# Fitting a helical minibinder to an archaeal Roadblock/LAMTOR2 protein

The surface covered by this binder centres on a largely nonpolar helix, bordered by loops and part of a strand. It belongs to an archaeal Roadblock/LAMTOR2 domain-containing protein, and the 73-residue minibinder meets it with two helices of its own.

Target sequence: MATGKATFQGRQQGINMADVASIEEVLTGLEEYPGVSEAVLVSRSGMHIAGNVPKGAHAETYVAMFAILLGAAETAISELKEKLDTVVINLERSRVMIVNNGPKALFVLRVTPDIDFNGLGDKLGEISQKLEGFL

Starting binder sequence: NVDPNLNREELEQAEDIASIFISAFQALIEVLEEIIKKRGSTPRLDFLLNKAKNAKAVAKREKKIAQELKKLQ

Structure prediction before any mutation:
Amino acid sequence: MATGKATFQGRQQGINMADVASIEEVLTGLEEYPGVSEAVLVSRSGMHIAGNVPKGAHAETYVAMFAILLGAAETAISELKEKLDTVVINLERSRVMIVNNGPKALFVLRVTPDIDFNGLGDKLGEISQKLEGFL
Amino acid sequence: NVDPNLNREELEQAEDIASIFISAFQALIEVLEEIIKKRGSTPRLDFLLNKAKNAKAVAKREKKIAQELKKLQ
């Protein structure tokens, strides 16, 4: 229960259960976008916010590793005076994309290799706007 | 940690995810080492390099566990 974790909601830094359900509904829309097979929202601290994680990878470990990867990549790229937008991991039959979603969260997506990157970017912008009130 | 009660399809998924992380952290290690070679290291770069190496090692162990559990299926 929450509270101190604070309450179920009493904490400005926490995400309450009603917000999680709304966030998951929005992520379902992203998973229905052509070429997207999985979508997960992860906090910058490495906590799972919403979305399905494959059962064979414990959710906390899975999401923590993506947050570590993105944070280290951002720091490495900043040494070159650049800003990192997206990490793309190309697999034989799919791609995993780690996409910055503002100062508090990131997306991890599994997509087909032929996905329309510009169209996906527009969709992610739309989704990011819907999530702004919850994050 | 891979759940030992997973079925074969779930274990194959766990192995695939571990392979993703191995490749991603290996690439990050290579970028960090190149930056350190060109500009010298800092405590922050050393920390990130160690963190990336540890994350890769965890992913390699998870991949091996998934492979061993698949043999028991």

The target helix presents bulky side chains at Tyr62, Met65, Phe66, Ile68 and Leu69, followed by a flatter stretch around Ala72, Ala73 and Ala76. Nearby lie the target's Ile89 and Leu91 and its loop from Pro54 to His58. All structures and effects here are computed predictions, with no laboratory measurement behind them. Each step makes a substitution in the running best, initially the starting binder, and is judged against it.

## 1. Thr42Ser

Binder Thr42 sits in the loop between the helices and has no consistent contact with the target. Replacing it with serine is predicted to be neutral. Serine makes no lasting contact either, so the lost methyl group probably matters little to the interface. The running best keeps threonine.

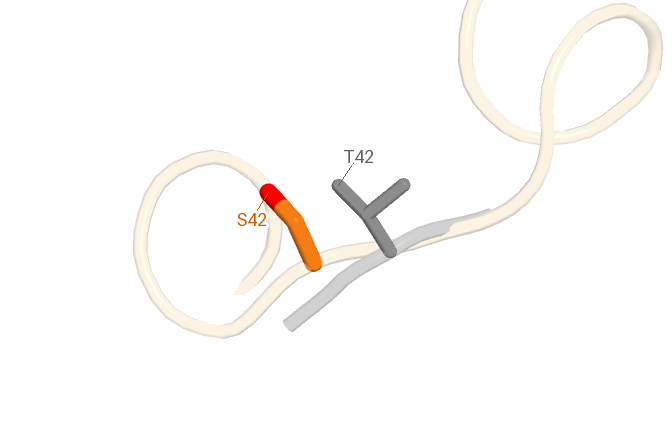
Thr42Ser, with the old side chain in gray and the new one in orange; target residues, blue in other close-ups, are too distant to appear. Each close-up shows one of several predicted models, with close polar atoms joined by dashes; the text follows the consensus of the predictions, so the two can differ.

## 2. Glu10Trp

Early in the binder's first helix, Glu10 only grazes target Lys55 and Gly56. With tryptophan here, predicted binding is unchanged. The indole rests against Gly56, and binder Gln13 picks up a contact with Lys55. These peripheral contacts may bury too little surface to matter, and the substitution is not kept.

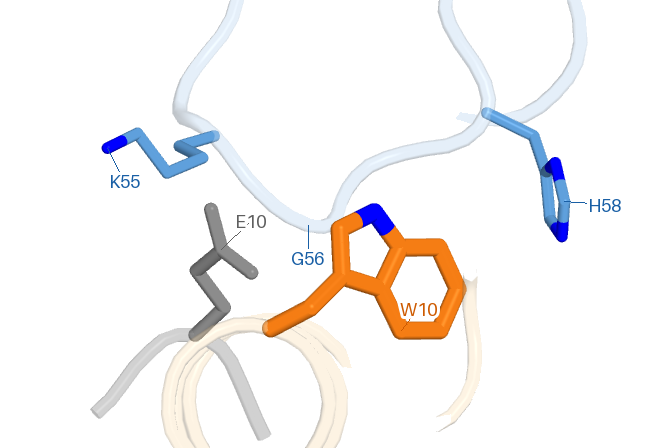
Glu10Trp beside target Lys55, Gly56 and His58.

## 3. Ala24Leu

Binder Ala24, midway along the first helix, points toward target Leu69 and Ile89. Leucine in its place is predicted to be deleterious. The binder can no longer be placed reliably, so there are no new contacts to interpret. Leucine suits these neighbors chemically, but it may reach too far for the space between them. Alanine stays in the running best.

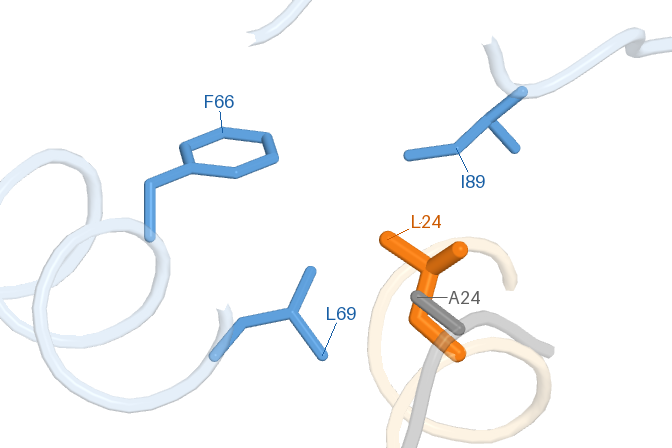
Ala24Leu with target Phe66, Leu69 and Ile89.

## 4. Leu28Pro

One turn farther along, binder Leu28 lies across target Leu69, Ala72 and Ala73. When it becomes proline, the modelled interaction gets weaker, and the arrangement of the complex is uncertain. Losing leucine's nonpolar surface is a plausible cause. Proline also lacks the backbone NH needed for helical hydrogen bonding and could distort the helix. The substitution is dropped.

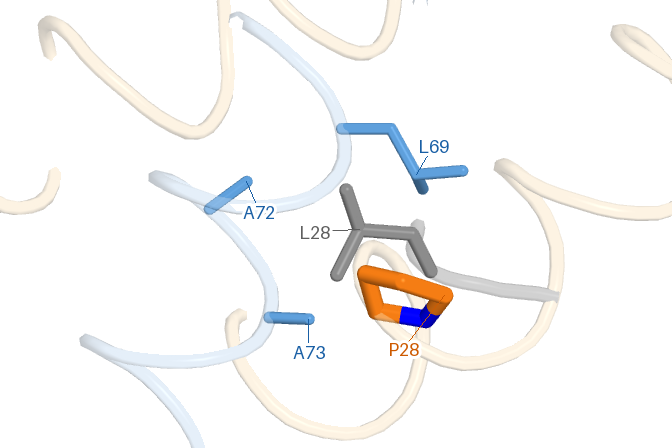
Leu28Pro with target Leu69, Ala72 and Ala73.

## 5. Leu32Phe

Leu32, on the binder's first helix, touches target Ala76. Exchanging it for phenylalanine leaves predicted binding unchanged. The ring reaches target Ala72 as well as Ala76, while binder Arg44 stops packing against target Thr75. The gain and loss may cancel, or this position may simply contribute little. Leucine is retained.

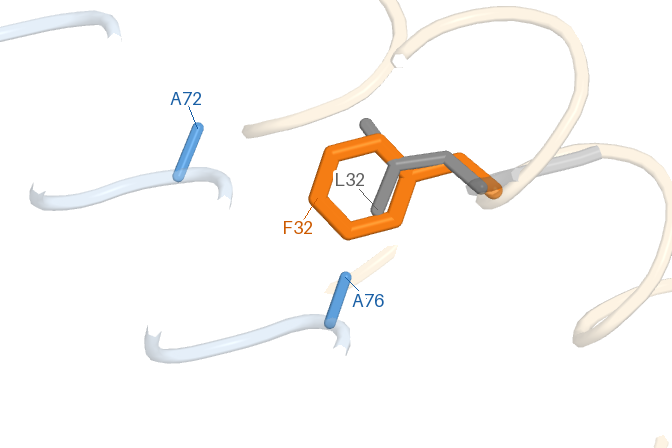
Leu32Phe facing target Ala72 and Ala76.

## 6. Ala14Thr

Binder Ala14 sits in the first helix against Gly56 of the target loop. Threonine here is predicted to be neutral. Its hydroxyl forms a hydrogen bond to the Gly56 backbone, but a polar group must give up water to make such a bond, which may leave no net benefit. The running best is unaltered.

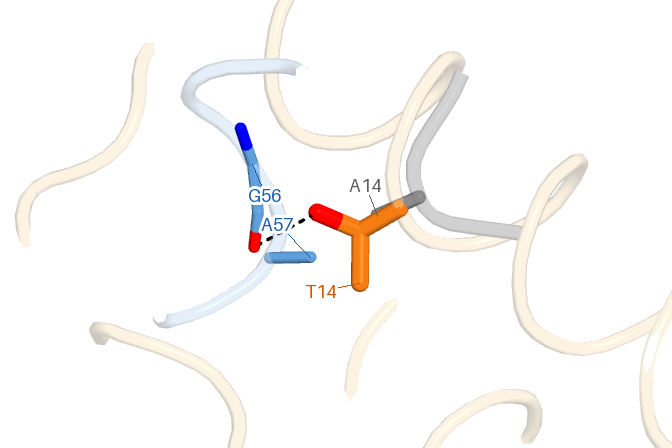
Ala14Thr next to target Gly56 and Ala57.

## 7. Leu28Asn

This step replaces binder Leu28, which covers target Leu69, Ala72 and Ala73, with asparagine. Predicted binding is reduced, and no trustworthy placement of the binder emerges. Asparagine branches like leucine, but its amide is poorly matched to hydrocarbon neighbors. Together with the proline result, this suggests that the position needs a nonpolar side chain comfortable in a helix. Leucine stays.

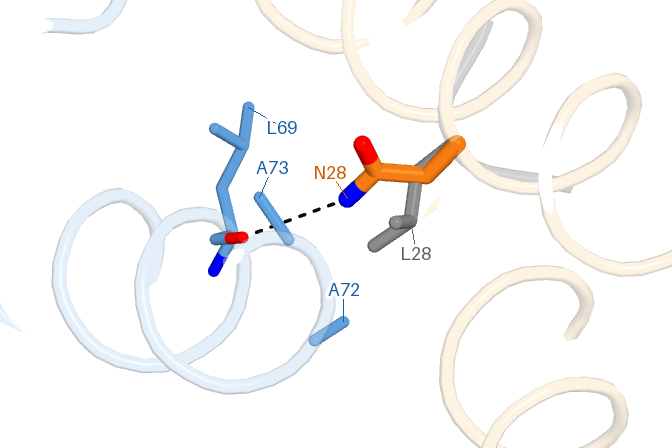
Leu28Asn with target Leu69, Ala72 and Ala73.

## 8. Gln13Ile

Gln13, in the binder's first helix, leans on target Pro54. With isoleucine, the modelled interaction is about as strong as before. The new side chain meets target Gly56 instead, apparently trading one modest loop contact for another. Glutamine is kept.

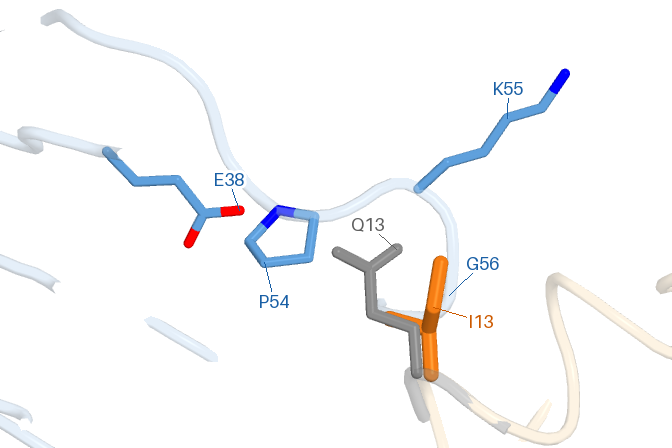
Gln13Ile near target Glu38, Pro54, Lys55 and Gly56.

## 9. Leu32Ala

Binder Leu32, the neighbor of target Ala76, is now shortened to alanine. The substitution is predicted to be neutral. Alanine has no persistent contact with the target, while binder Gln13 gains a hydrogen bond to the backbone of target Gly56. Since both a larger and a smaller residue are tolerated, position 32 probably carries little of the interface. The starting binder remains the running best.

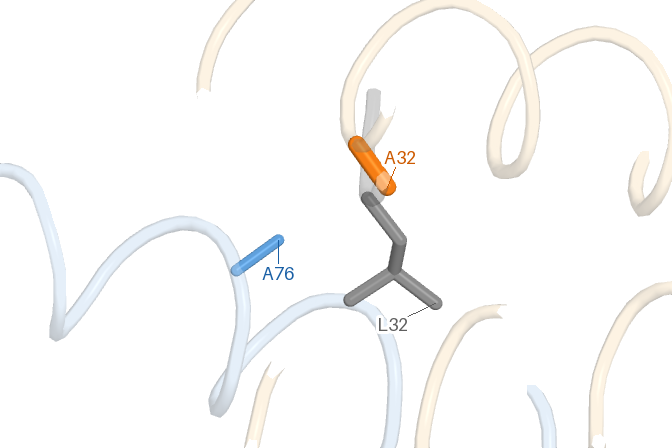
Leu32Ala opposite target Ala76.

## 10. Leu48Gln

On the binder's second helix, Leu48 contacts target Ala72 and Thr75. Changing it to glutamine makes the modelled interaction much stronger, and this variant becomes the running best.

Glutamine preserves those contacts and adds a hydrogen bond to the Ala72 backbone. Small side chains leave this stretch of the target's main chain relatively accessible, which may let the amide anchor the second helix. Elsewhere, binder Ala55 meets target Met65, and binder Gln13 settles against target Gly56 and hydrogen-bonds to its backbone. The large predicted gain may therefore also reflect better seating of the whole binder.

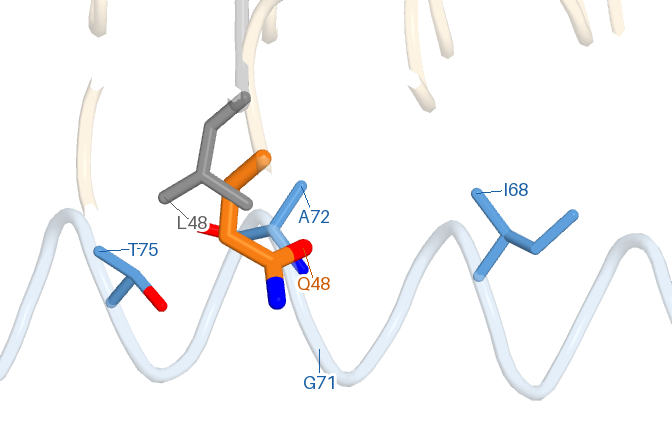
Leu48Gln among target Ile68, Gly71, Ala72 and Thr75.

## 11. Phe21Met

Phe21, on the binder's first helix, nestles among target Tyr62, Met65 and Phe66. Methionine here is predicted to destabilize the complex greatly. It still touches Met65 and Phe66 but misses Tyr62. Binder Ala24 also loses target Leu69, and binder Ala55 loses Met65. A slender, flexible chain probably cannot fill this aromatic site as a flat ring does. Phenylalanine is retained.

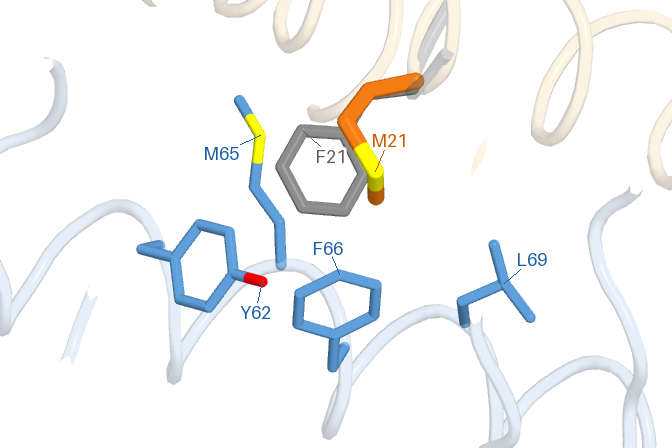
Phe21Met with target Tyr62, Met65, Phe66 and Leu69.

## 12. Phe25Trp

Binder Phe25, a turn beyond Phe21, covers target Met65, Ile68 and Leu69. Enlarging it to tryptophan reduces predicted binding. The indole keeps Ile68 and Leu69 but exchanges Met65 for target Ala72. Binder Leu28 loses Leu69, and binder Arg44 gives up its hydrogen bond and packing with target Thr75 for a salt bridge with target Glu79. The larger ring seems to disturb its neighbors' fit, and it is not carried forward.

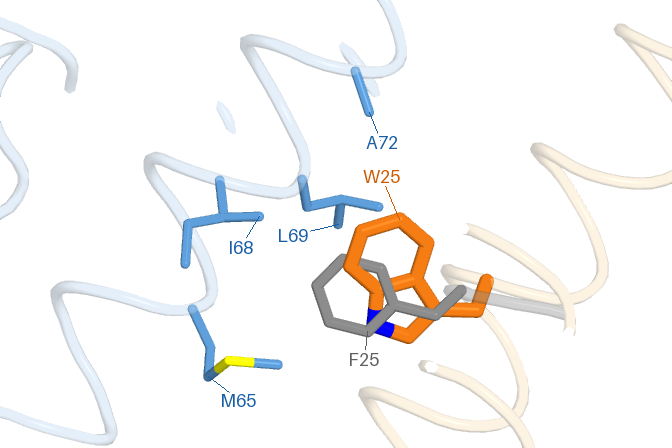
Phe25Trp with target Met65, Ile68, Leu69 and Ala72.

## 13. Phe21Tyr

Tyrosine adds a hydroxyl to binder Phe21, the ring surrounded by target Tyr62, Met65 and Phe66. The substitution is predicted to be strongly deleterious. The ring keeps these neighbors and even hydrogen-bonds to the Tyr62 backbone, so its own contacts do not explain the result. However, binder Gln13 and Ala14 both lose target Gly56, with Gln13 now touching target Lys55. Accommodating the hydroxyl may shift the binder against that loop, and stripping water from it may be costly. The running best keeps phenylalanine.

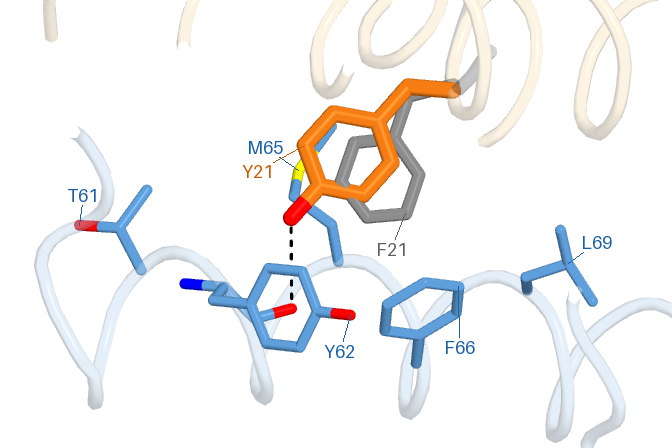
Phe21Tyr with target Thr61, Tyr62, Met65, Phe66 and Leu69.

## 14. Ile20Lys

From the first helix, binder Ile20 reaches target Ile89 and Leu91. With lysine there, the modelled interaction gets much weaker. Lysine touches only Leu91, while binder Gln13 and Ala55 lose their packing against target Gly56 and Met65, respectively. The likely problem is that a charged, flexible chain makes a poor cover for this nonpolar patch. Isoleucine stays.

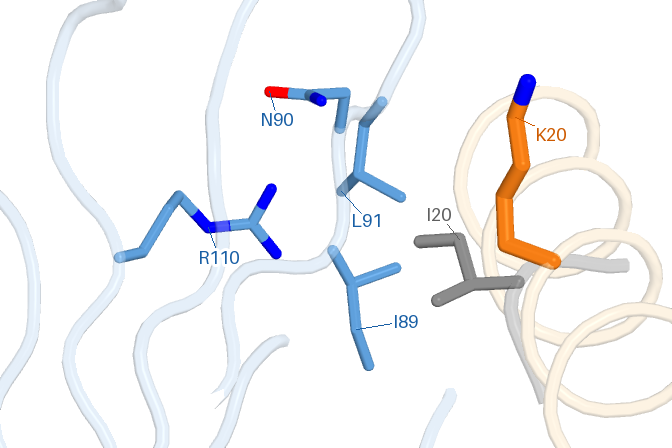
Ile20Lys near target Ile89, Asn90, Leu91 and Arg110.

## 15. Ile35His

Late in the binder's first helix, Ile35 contacts target Ala76 and Glu79 in the running best. Histidine at this position sharply reduces predicted binding. It meets target Leu80 instead, and binder Arg39 loses its hydrogen bond to the Glu79 backbone. The flat, more polar ring may unseat this end of the helix, and the substitution is discarded.

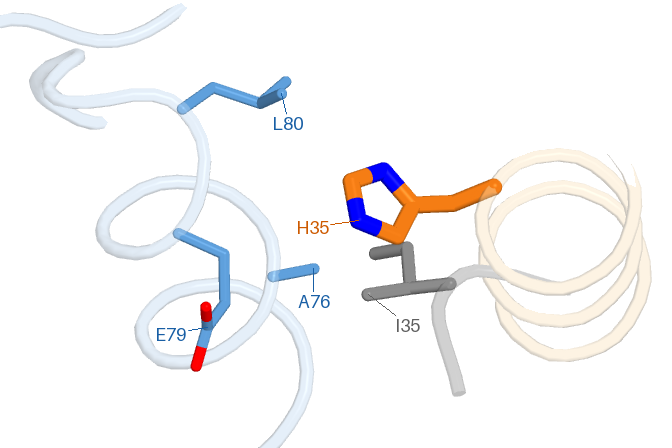
Ile35His beside target Ala76, Glu79 and Leu80.

## 16. Ala24Val

Binder Ala24, between target Leu69 and Ile89, is changed to valine. This is predicted to be beneficial, and the variant becomes the running best. Valine has the same partners as alanine, so it probably fills the gap more snugly without leucine's longer reach. Leucine was tried before Leu48Gln was present, however, so the two results are not a pure comparison of size.

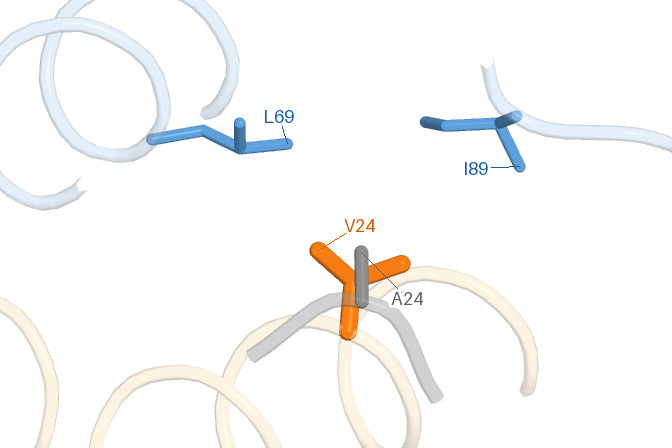
Ala24Val with target Leu69 and Ile89.

## What this target wants from a binder

The best design overall is Ala24Val + Leu48Gln. Its predicted binding is greatly improved over the start, and its interface is modelled with confidence.

Final binder sequence: NVDPNLNREELEQAEDIASIFISVFQALIEVLEEIIKKRGSTPRLDFQLNKAKNAKAVAKREKKIAQELKKLQ

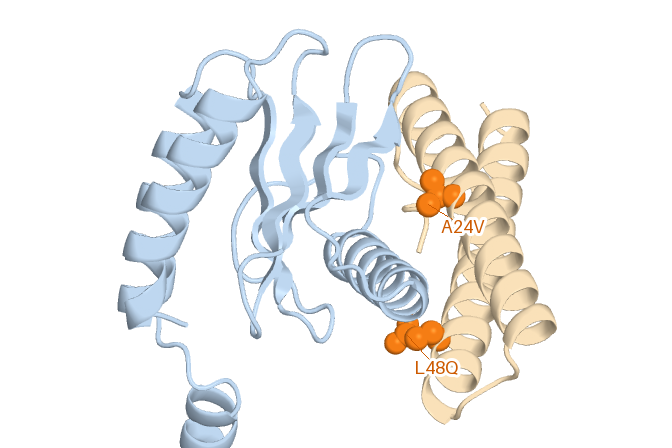
The final complex, with the target in pale blue, the binder in pale orange and the side chains from Ala24Val + Leu48Gln as orange spheres.

The predictions favor a closely fitted nonpolar face on the binder's first helix. Phenylalanine suits position 21, against target Tyr62, Met65 and Phe66, and position 25, against target Met65, Ile68 and Leu69. Aliphatic residues complete that face: isoleucine at 20 by target Leu91, valine at 24 between target Leu69 and Ile89, leucine at 28 over target Leu69 and Ala73, and isoleucine at 35 by target Ala76 and Glu79. On the second helix, the predictions favor glutamine at 48, which both packs against the target helix and hydrogen-bonds to its backbone at Ala72.

Binder positions 10, 13, 14, 32 and 42 appear indifferent to the substitutions tried. The predictions argue against charged or polar replacements at 20, 28 and 35, proline at 28, methionine or tyrosine at 21, and side chains as large as leucine at 24 or tryptophan at 25. They favor an added hydrogen bond or extra bulk only where the surrounding fit is preserved.